Mutations in a minibinder against an SCP2 sterol-binding domain

The starting design was a 74-residue helical minibinder, set against an SCP2 sterol-binding domain-containing protein from an Acidimicrobiia bacterium. All structures and binding effects reported here were computed, not measured.

Target: MAVQFLSQEYVAAAQEALDGHAGFQGAIADKELALQFKVTEMPDGGDLAYYVNIADGAAAVGLGELEGSDVTVTNSYDTAVGISKGDLNTQMAFMTGKLKVSGEMAKLMLNIAAITELTNAMSGIETEY

Starting binder: NLEARLAKMSEGERAGGLRRYRRLERLMEEFARQQGVKDPTPEQIEEEVDKALPIFDQLMKFHAYMLGLPVVDQ

In silico complex, binder last:
């Protein structure tokens, strides 16, 4: 199920949404952030990785691992489900170690606007389906 | 607030939670120094932590979209 949403087709839709979102494009114009996501214990038993690489006034969304990420977000699939449903508070997930955010924290802090606009751009995809 | 967050944890989780919170504080002290703050006070460090923690909420909202999970306003 979740693996189907992280298909090449979905990644392409995400890429188009980011490319076409003026607020996001404005927020990343002079920023750099290589953001890696890793999900463990997927329903099929495997692990999954995807990334958003912000550089040179653009963002690239892809499956797999970056060769050099600045920040890595790691959690199990069940943790993501719990947070998504509101059953698990994100900040408590961090405190209990269920959500790991590691790497160049300064770069994360400098990209708050871009991260906010990621969510805004993605909400447009759901409306179009 | 650290004390409020620790109070919500089971007793067995609190040592780990404190360790993770203190590590975040150290990273935010480093960030404050990088931004030009000389000798950041505990209050200045806590302000940076209070900015960092909500970023995790935004990351997980984006993450939910990518995984095809519902996105809940919090």
């Amino acid at each position: 199920m979740a693996v189907q949403f992280l298909s090449q087709e979905y990644v392409a839709a995400a890429q188009e949404a980011l490319d076409g979102h003026a607020g996001f494009q404005g927020a990343i114009a002079d920023k750099e952030l290589a953001l890696q996501f890793k999900v463990t214990e997927m329903p099929d038993g495997g692990d999954l990785a995807y990334y958003v690489n912000i550089a040179d006034g653009a963002a690239a969304v892809g499956l797999g691992e970056l060769e050099g990420s600045d920040v890595t977000v790691t959690n199990s699939y069940d943790t993501a489900v719990g947070i998504s449903k509101g059953d698990l508070n994100t900040q408590m997930a961090f405190m209990t170690g269920k959500l790991k955010v590691s790497g160049e924290m300064a770069k994360l802090m400098l990209n708050i606007a871009a991260i906010t606009e990621l969510t805004n751009a993605m909400s447009g995809i759901e409306t179009e389906y | 607030n650290l004390e409020a967050r620790l109070a919500k944890m089971s007793e067995g989780e609190r040592a780990g939670g404190l360790r993770r919170y203190r590590r975040l504080e150290r990273l935010m002290e480093e960030f404050a120094r990088q931004q030009g703050v000389k000798d950041p006070t505990p209050e200045q460090i806590e302000e940076e932590v209070d900015k960092a923690l909500p970023i995790f909420d935004q990351l997980m909202k984006f993450h939910a979209y990518m995984l095809g999970l519902p996105v809940v306003d919090q």

The binder's third helix lay along a largely hydrophobic surface of target strands and helices. Its first two helices reached the target around Gln91 to Met95, the second continuing past Met105 to Leu110, and its tail lay by target Ser84 and Lys85. Each mutant was compared with the parent sequence, meaning the best design up to that point.

Mutant 1. With serine in place of Arg5 and glutamine in place of His63, the binder was predicted to hold the target more tightly. Ser5, in the first helix, kept the hydrogen bond to target Gln91 and added contact with Met95. Gln63, in the third, preserved hydrogen bonds to target Tyr50 and Asn75 while trading contact with Phe37 for Val39. Neither mutation could be credited separately, and both entered the parent sequence.

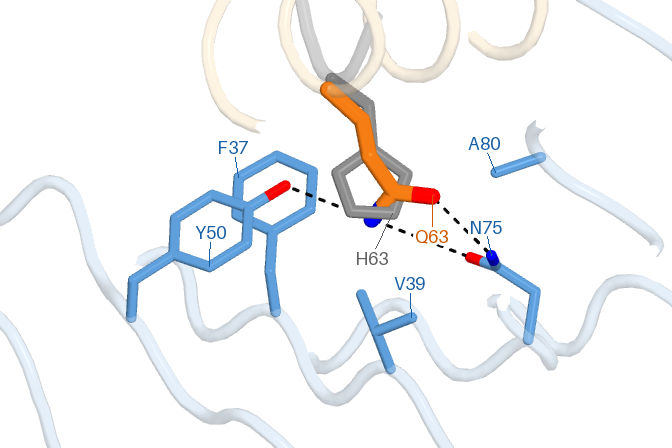
Glutamine in place of His63, with the old side chain gray, the new one orange, and target residues including Val39, Tyr50 and Asn75 blue. The close-ups each come from a single predicted structure, whose polar contacts are dashed; the text follows the consensus of the predictions, so the two can differ.

Mutant 2. Carrying tyrosine in place of Phe31, the modelled complex appeared as stable as the parent's. Either ring rested on target Ala106, Met109 and Leu110 from the second helix, and the added hydroxyl found no hydrogen-bond partner on the target. Phenylalanine stayed.

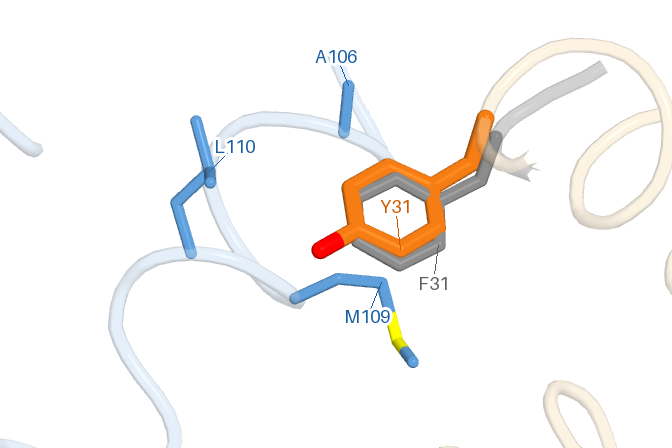
Tyrosine in place of Phe31, beside target Ala106, Met109 and Leu110.

Mutant 3. With isoleucine in place of Phe62, predicted binding stayed put. This third-helix residue still touched target Phe37, Leu118 and Met122, exchanging Val52 for Thr119. A branched hydrophobic side chain apparently served as well as a ring, and the parent was kept.

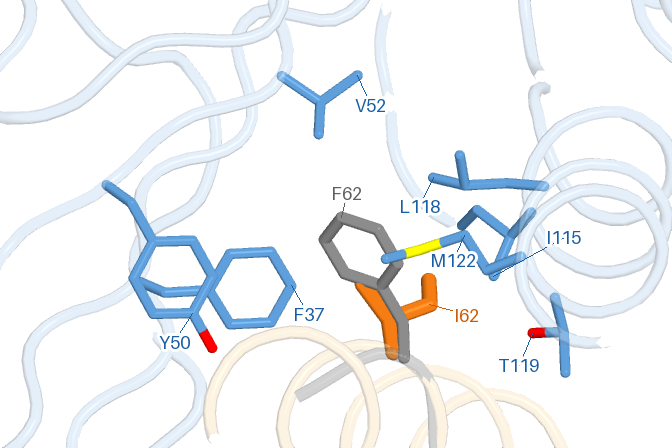
Isoleucine in place of Phe62, among target Phe37, Val52, Leu118, Thr119 and Met122.

Mutant 4. According to the prediction, valine in place of Ile55 left binding about the same. The shorter side chain in the third helix lost target Met109 but still met Leu108, Ile112 and Ile115, which seemed to suffice. Isoleucine remained.

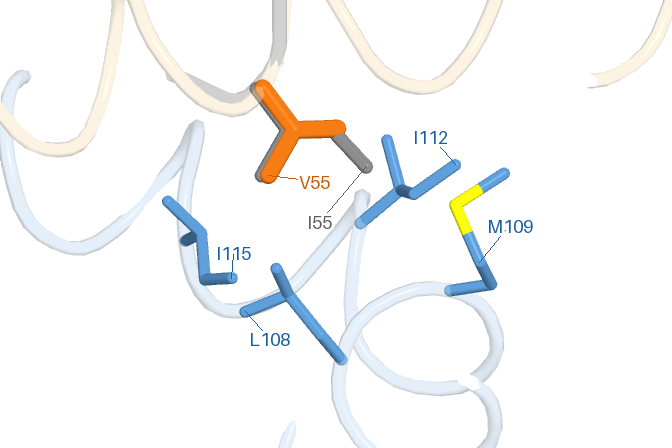
Valine in place of Ile55, near target Leu108, Met109, Ile112 and Ile115.

Mutant 5. Isoleucine in place of Leu24, together with methionine in place of Phe56, was expected to weaken binding. Ile24, in the second helix, still touched target Phe94. Met56, in the third, kept Phe94 and Val101 but traded Met105 for Leu99, while the first helix lost some contact with target Met95. A flexible chain may have filled the site less well than a ring, though the mutations were not separated. Both were dropped.

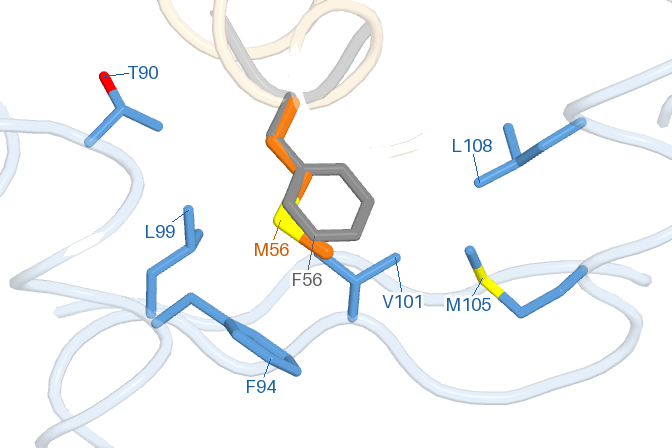
Methionine in place of Phe56, among target Phe94, Leu99, Val101 and Met105.

Mutant 6. Alanine in place of both Phe56 and Leu67 was likely a large setback for binding. Ala56 gave up target Phe94, Val101 and Met105 and only grazed Thr90 and Leu99. Ala67, at the end of the third helix, lost target Val39 and Tyr77 and scarcely reached Phe5. Hydrogen bonds to target Tyr50 and Ser84 also disappeared. Stripping hydrophobic bulk from both sites probably loosened the fit, and the pair was discarded.

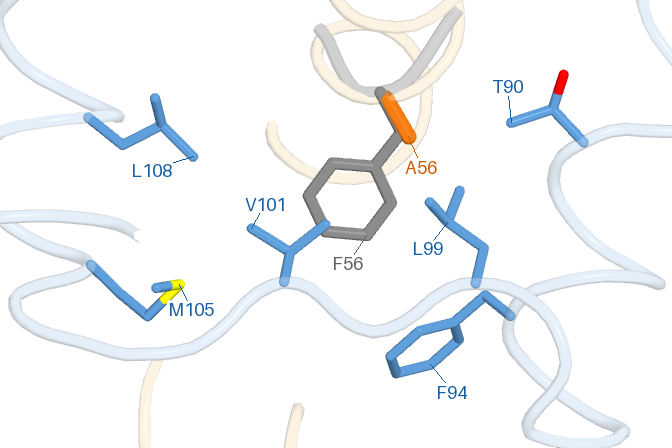
Alanine in place of Phe56, with target Thr90, Phe94, Leu99, Val101 and Met105.

Mutant 7. With isoleucine in place of Phe62 and asparagine in place of Gln63, the binder was predicted to bind much like the parent. Ile62 sat as it had alone. Asn63 lost target Val39 but kept the hydrogen bonds to Tyr50 and Asn75, suggesting that the amide mattered more than its reach. Neither was adopted.

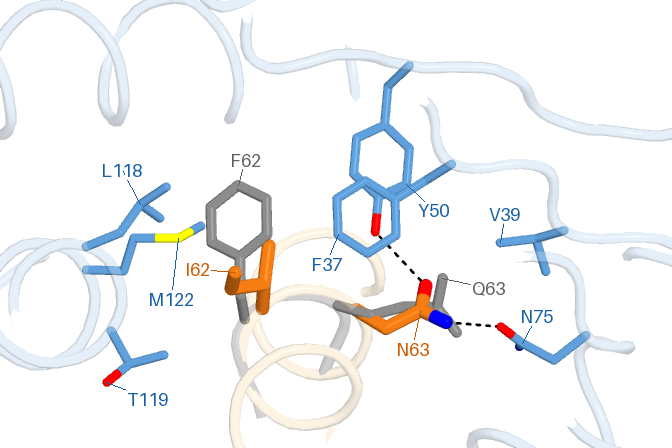
Isoleucine in place of Phe62 and asparagine in place of Gln63, near target Phe37, Tyr50, Asn75 and Met122.

Mutant 8. Carrying tyrosine in place of Phe31 and glycine in place of Ala52, the modelled complex appeared far less stable. Tyr31 lost target Ala106, and Gly52 hardly touched Met109, against which the alanine had rested. Since the tyrosine alone had been neutral, suspicion fell on the glycine or the combination. Glycine removed a methyl group and may have destabilized the third helix. The parent stood.

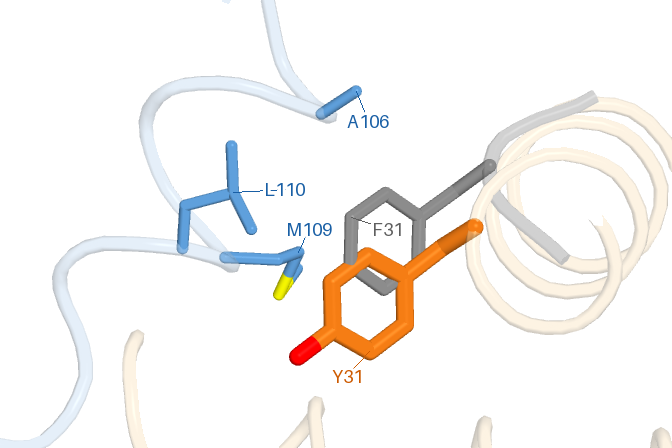
Tyrosine in place of Phe31, shown with target Ala106, Met109 and Leu110.

Mutant 9. With histidine in place of Asp57, predicted binding went up. Both residues hydrogen-bonded to target Thr90 from the third helix, but histidine also packed against it, and binder Phe56 gained target Leu108 as Ile55 lost Met109. A ring offering both polar and surface contact may have suited this mostly nonpolar neighborhood better than a carboxylate. His57 joined the parent sequence.

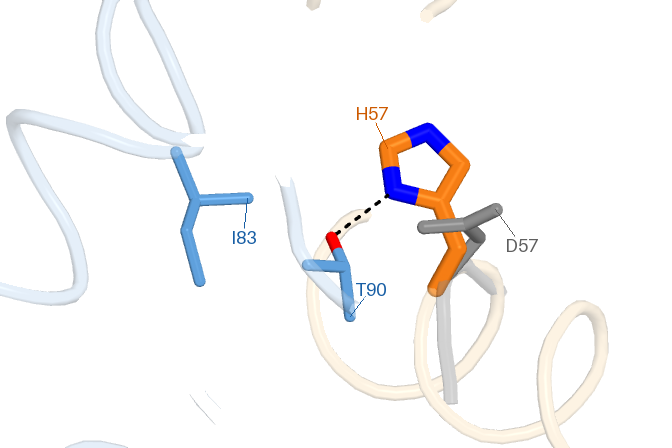
Histidine in place of Asp57, beside target Ile83 and Thr90.

Mutant 10. According to the prediction, the mutant with tryptophan in place of Leu59 bound far worse than the parent. From the middle of the third helix, tryptophan kept target Leu35, Phe37, Leu108 and Ile115 and added Val71, Val73 and Val101. However, binder Phe56 lost target Leu108, and binder Ser5 and Leu6 lost target Met95. The large ring may have crowded the pocket and shifted the binder. Leucine was retained.

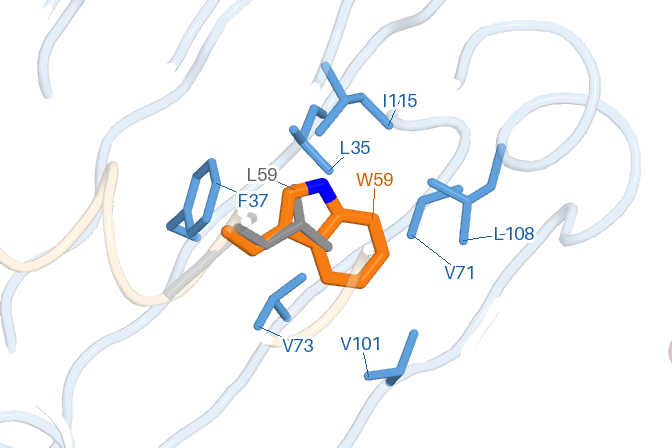
Tryptophan in place of Leu59, among target Leu35, Phe37, Val71, Val73, Val101, Leu108 and Ile115.

Mutant 11. Isoleucine in place of Leu27, with methionine in place of Phe31, was expected to give binding on par with the parent. Ile27 kept target Met105 and added Ala106, while Met31 covered the same residues as the phenylalanine. Binder Arg23 gained hydrogen bonds to the target backbone, but some packing elsewhere was lost. This stretch of the second helix seemed to accept varied hydrophobic shapes. The parent was unchanged.

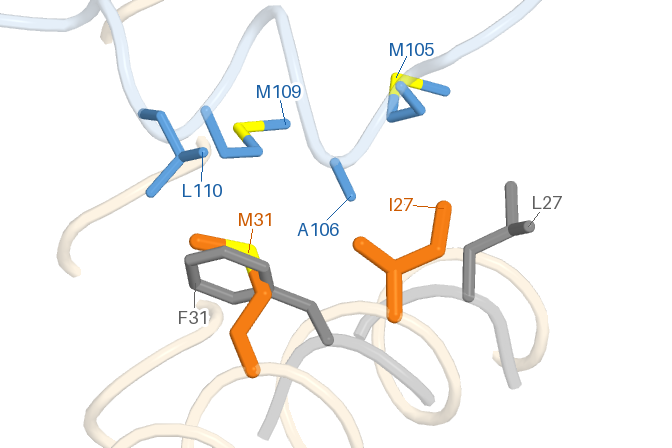
Isoleucine in place of Leu27 and methionine in place of Phe31, against target Met105, Ala106, Met109 and Leu110.

Mutant 12. Alanine in place of Tyr21, with isoleucine in place of Val72, was likely a setback for binding. Ala21 in the second helix still touched target Met95, and Ile72 in the tail still met Ser84 and Lys85. Binder Asn1 even gained a backbone hydrogen bond to target Gln91. The contacts did not explain the decline, and neither mutation was kept.

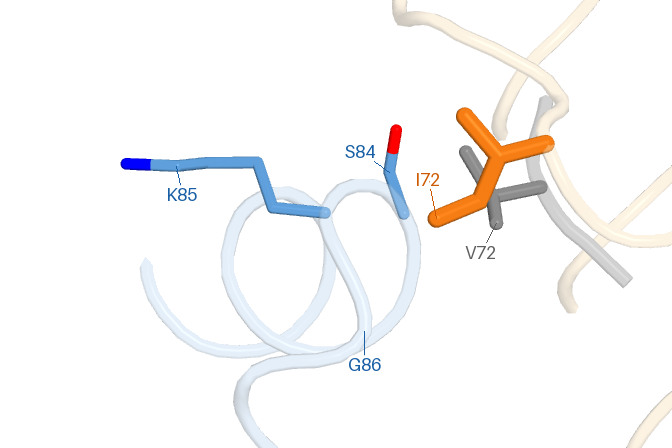
Isoleucine in place of Val72, beside target Ser84, Lys85 and Gly86.

Mutant 13. With proline in place of Lys61 and threonine in place of Phe62, the binder was predicted to hold the target far more loosely. Pro61 still touched target Thr119. Thr62 hydrogen-bonded to that residue but lost Phe37 and Val52, and binder Gln58 lost its own bond to Thr119. Proline could have distorted the third helix, and threonine offered less hydrophobic surface than phenylalanine or isoleucine. Either might have been responsible, and both were dropped.

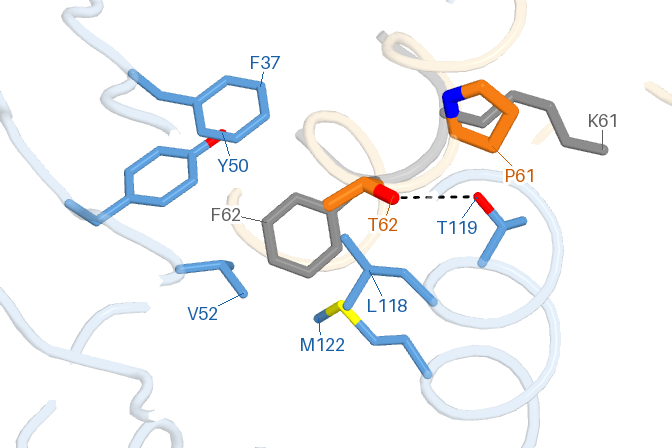
Proline in place of Lys61 and threonine in place of Phe62, near target Phe37, Val52, Leu118, Thr119 and Met122.

Mutant 14. Carrying histidine in place of Ser5, the modelled complex appeared about as stable as the parent's. Histidine kept the hydrogen bond to target Gln91 and the contact with Met95. Its added packing against Gln91 brought no evident benefit, so serine stayed.

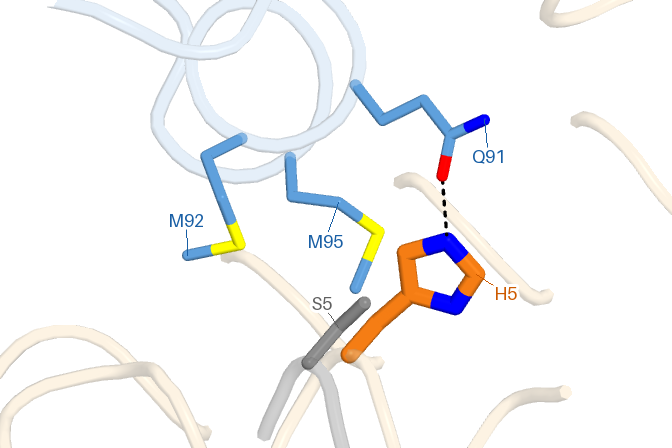
Histidine in place of Ser5, near target Gln91, Met92 and Met95.

Mutant 15. With leucine in place of Gln63, predicted binding went down sharply. Leucine touched target Phe37 and Val73 instead of Val39 and could not hydrogen-bond to Tyr50 or Asn75. Histidine, glutamine and asparagine had all made those bonds, so leaving these polar groups without their binder partner was the probable cost. Glutamine remained.

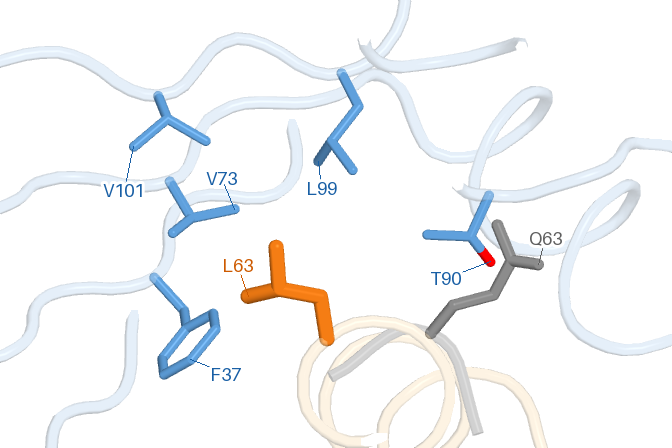
Leucine in place of Gln63, with the old binder laid onto the new pose, near target Phe37, Val73 and Val101.

Mutant 16. According to the prediction, the mutant with aspartate in place of Met9 and leucine in place of Gln63 bound far worse. It could not be placed reliably on the target, so its contacts were unknown. Met9, in the loop after the first helix, had rested on target Met92, Met95 and Thr96, a patch probably ill suited to a charge. Leucine alone had already been very costly, however, so the aspartate's share was unclear. Neither was adopted.

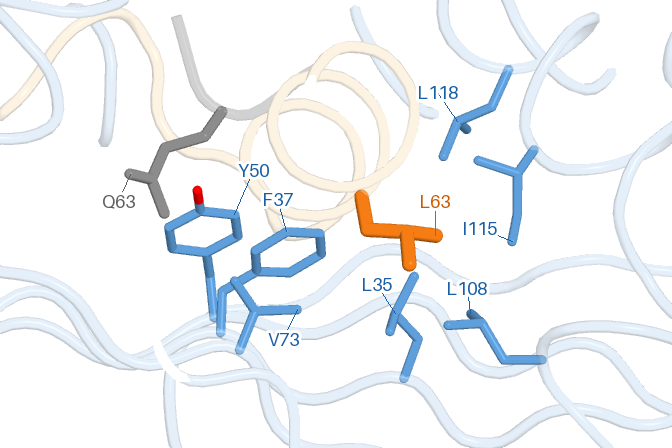
Leucine in place of Gln63, with the mutant laid onto the earlier design's pose, near target Phe37, Tyr50 and Val73.

The best design overall was mutant 9, with serine in place of Arg5, histidine in place of Asp57 and glutamine in place of His63. It was predicted to bind far better than the start, with a confidently modelled interface.

Final binder: NLEASLAKMSEGERAGGLRRYRRLERLMEEFARQQGVKDPTPEQIEEEVDKALPIFHQLMKFQAYMLGLPVVDQ

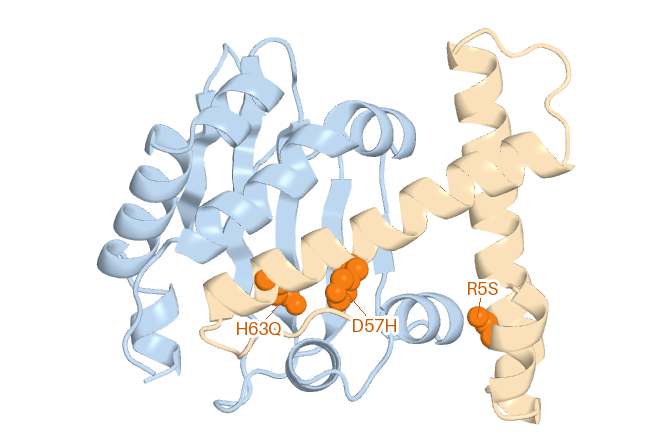
The final complex, with the target pale blue, the binder pale orange and the side chains that differ from the start as orange spheres.

The predictions favored an intact third helix presenting well-fitted hydrophobic side chains: leucine rather than tryptophan at binder position 59, phenylalanine or isoleucine at 62, and isoleucine or valine at 55. Paired mutations also suggested keeping Phe56 and Leu67. Amid this packing, position 63 called for a polar partner to target Tyr50 and Asn75, with glutamine or asparagine serving, and histidine was preferred to aspartate at 57, against target Thr90. Binder positions 27 and 31 accepted several hydrophobic residues, and position 5 took serine or histidine beside target Gln91.

The predictions argued against excess bulk at 59 and leucine at 63. Less conclusively, they disfavored alanine at 56 and 67, threonine at 62, and glycine or proline within the third helix. Extra contacts alone did not guarantee better predicted binding.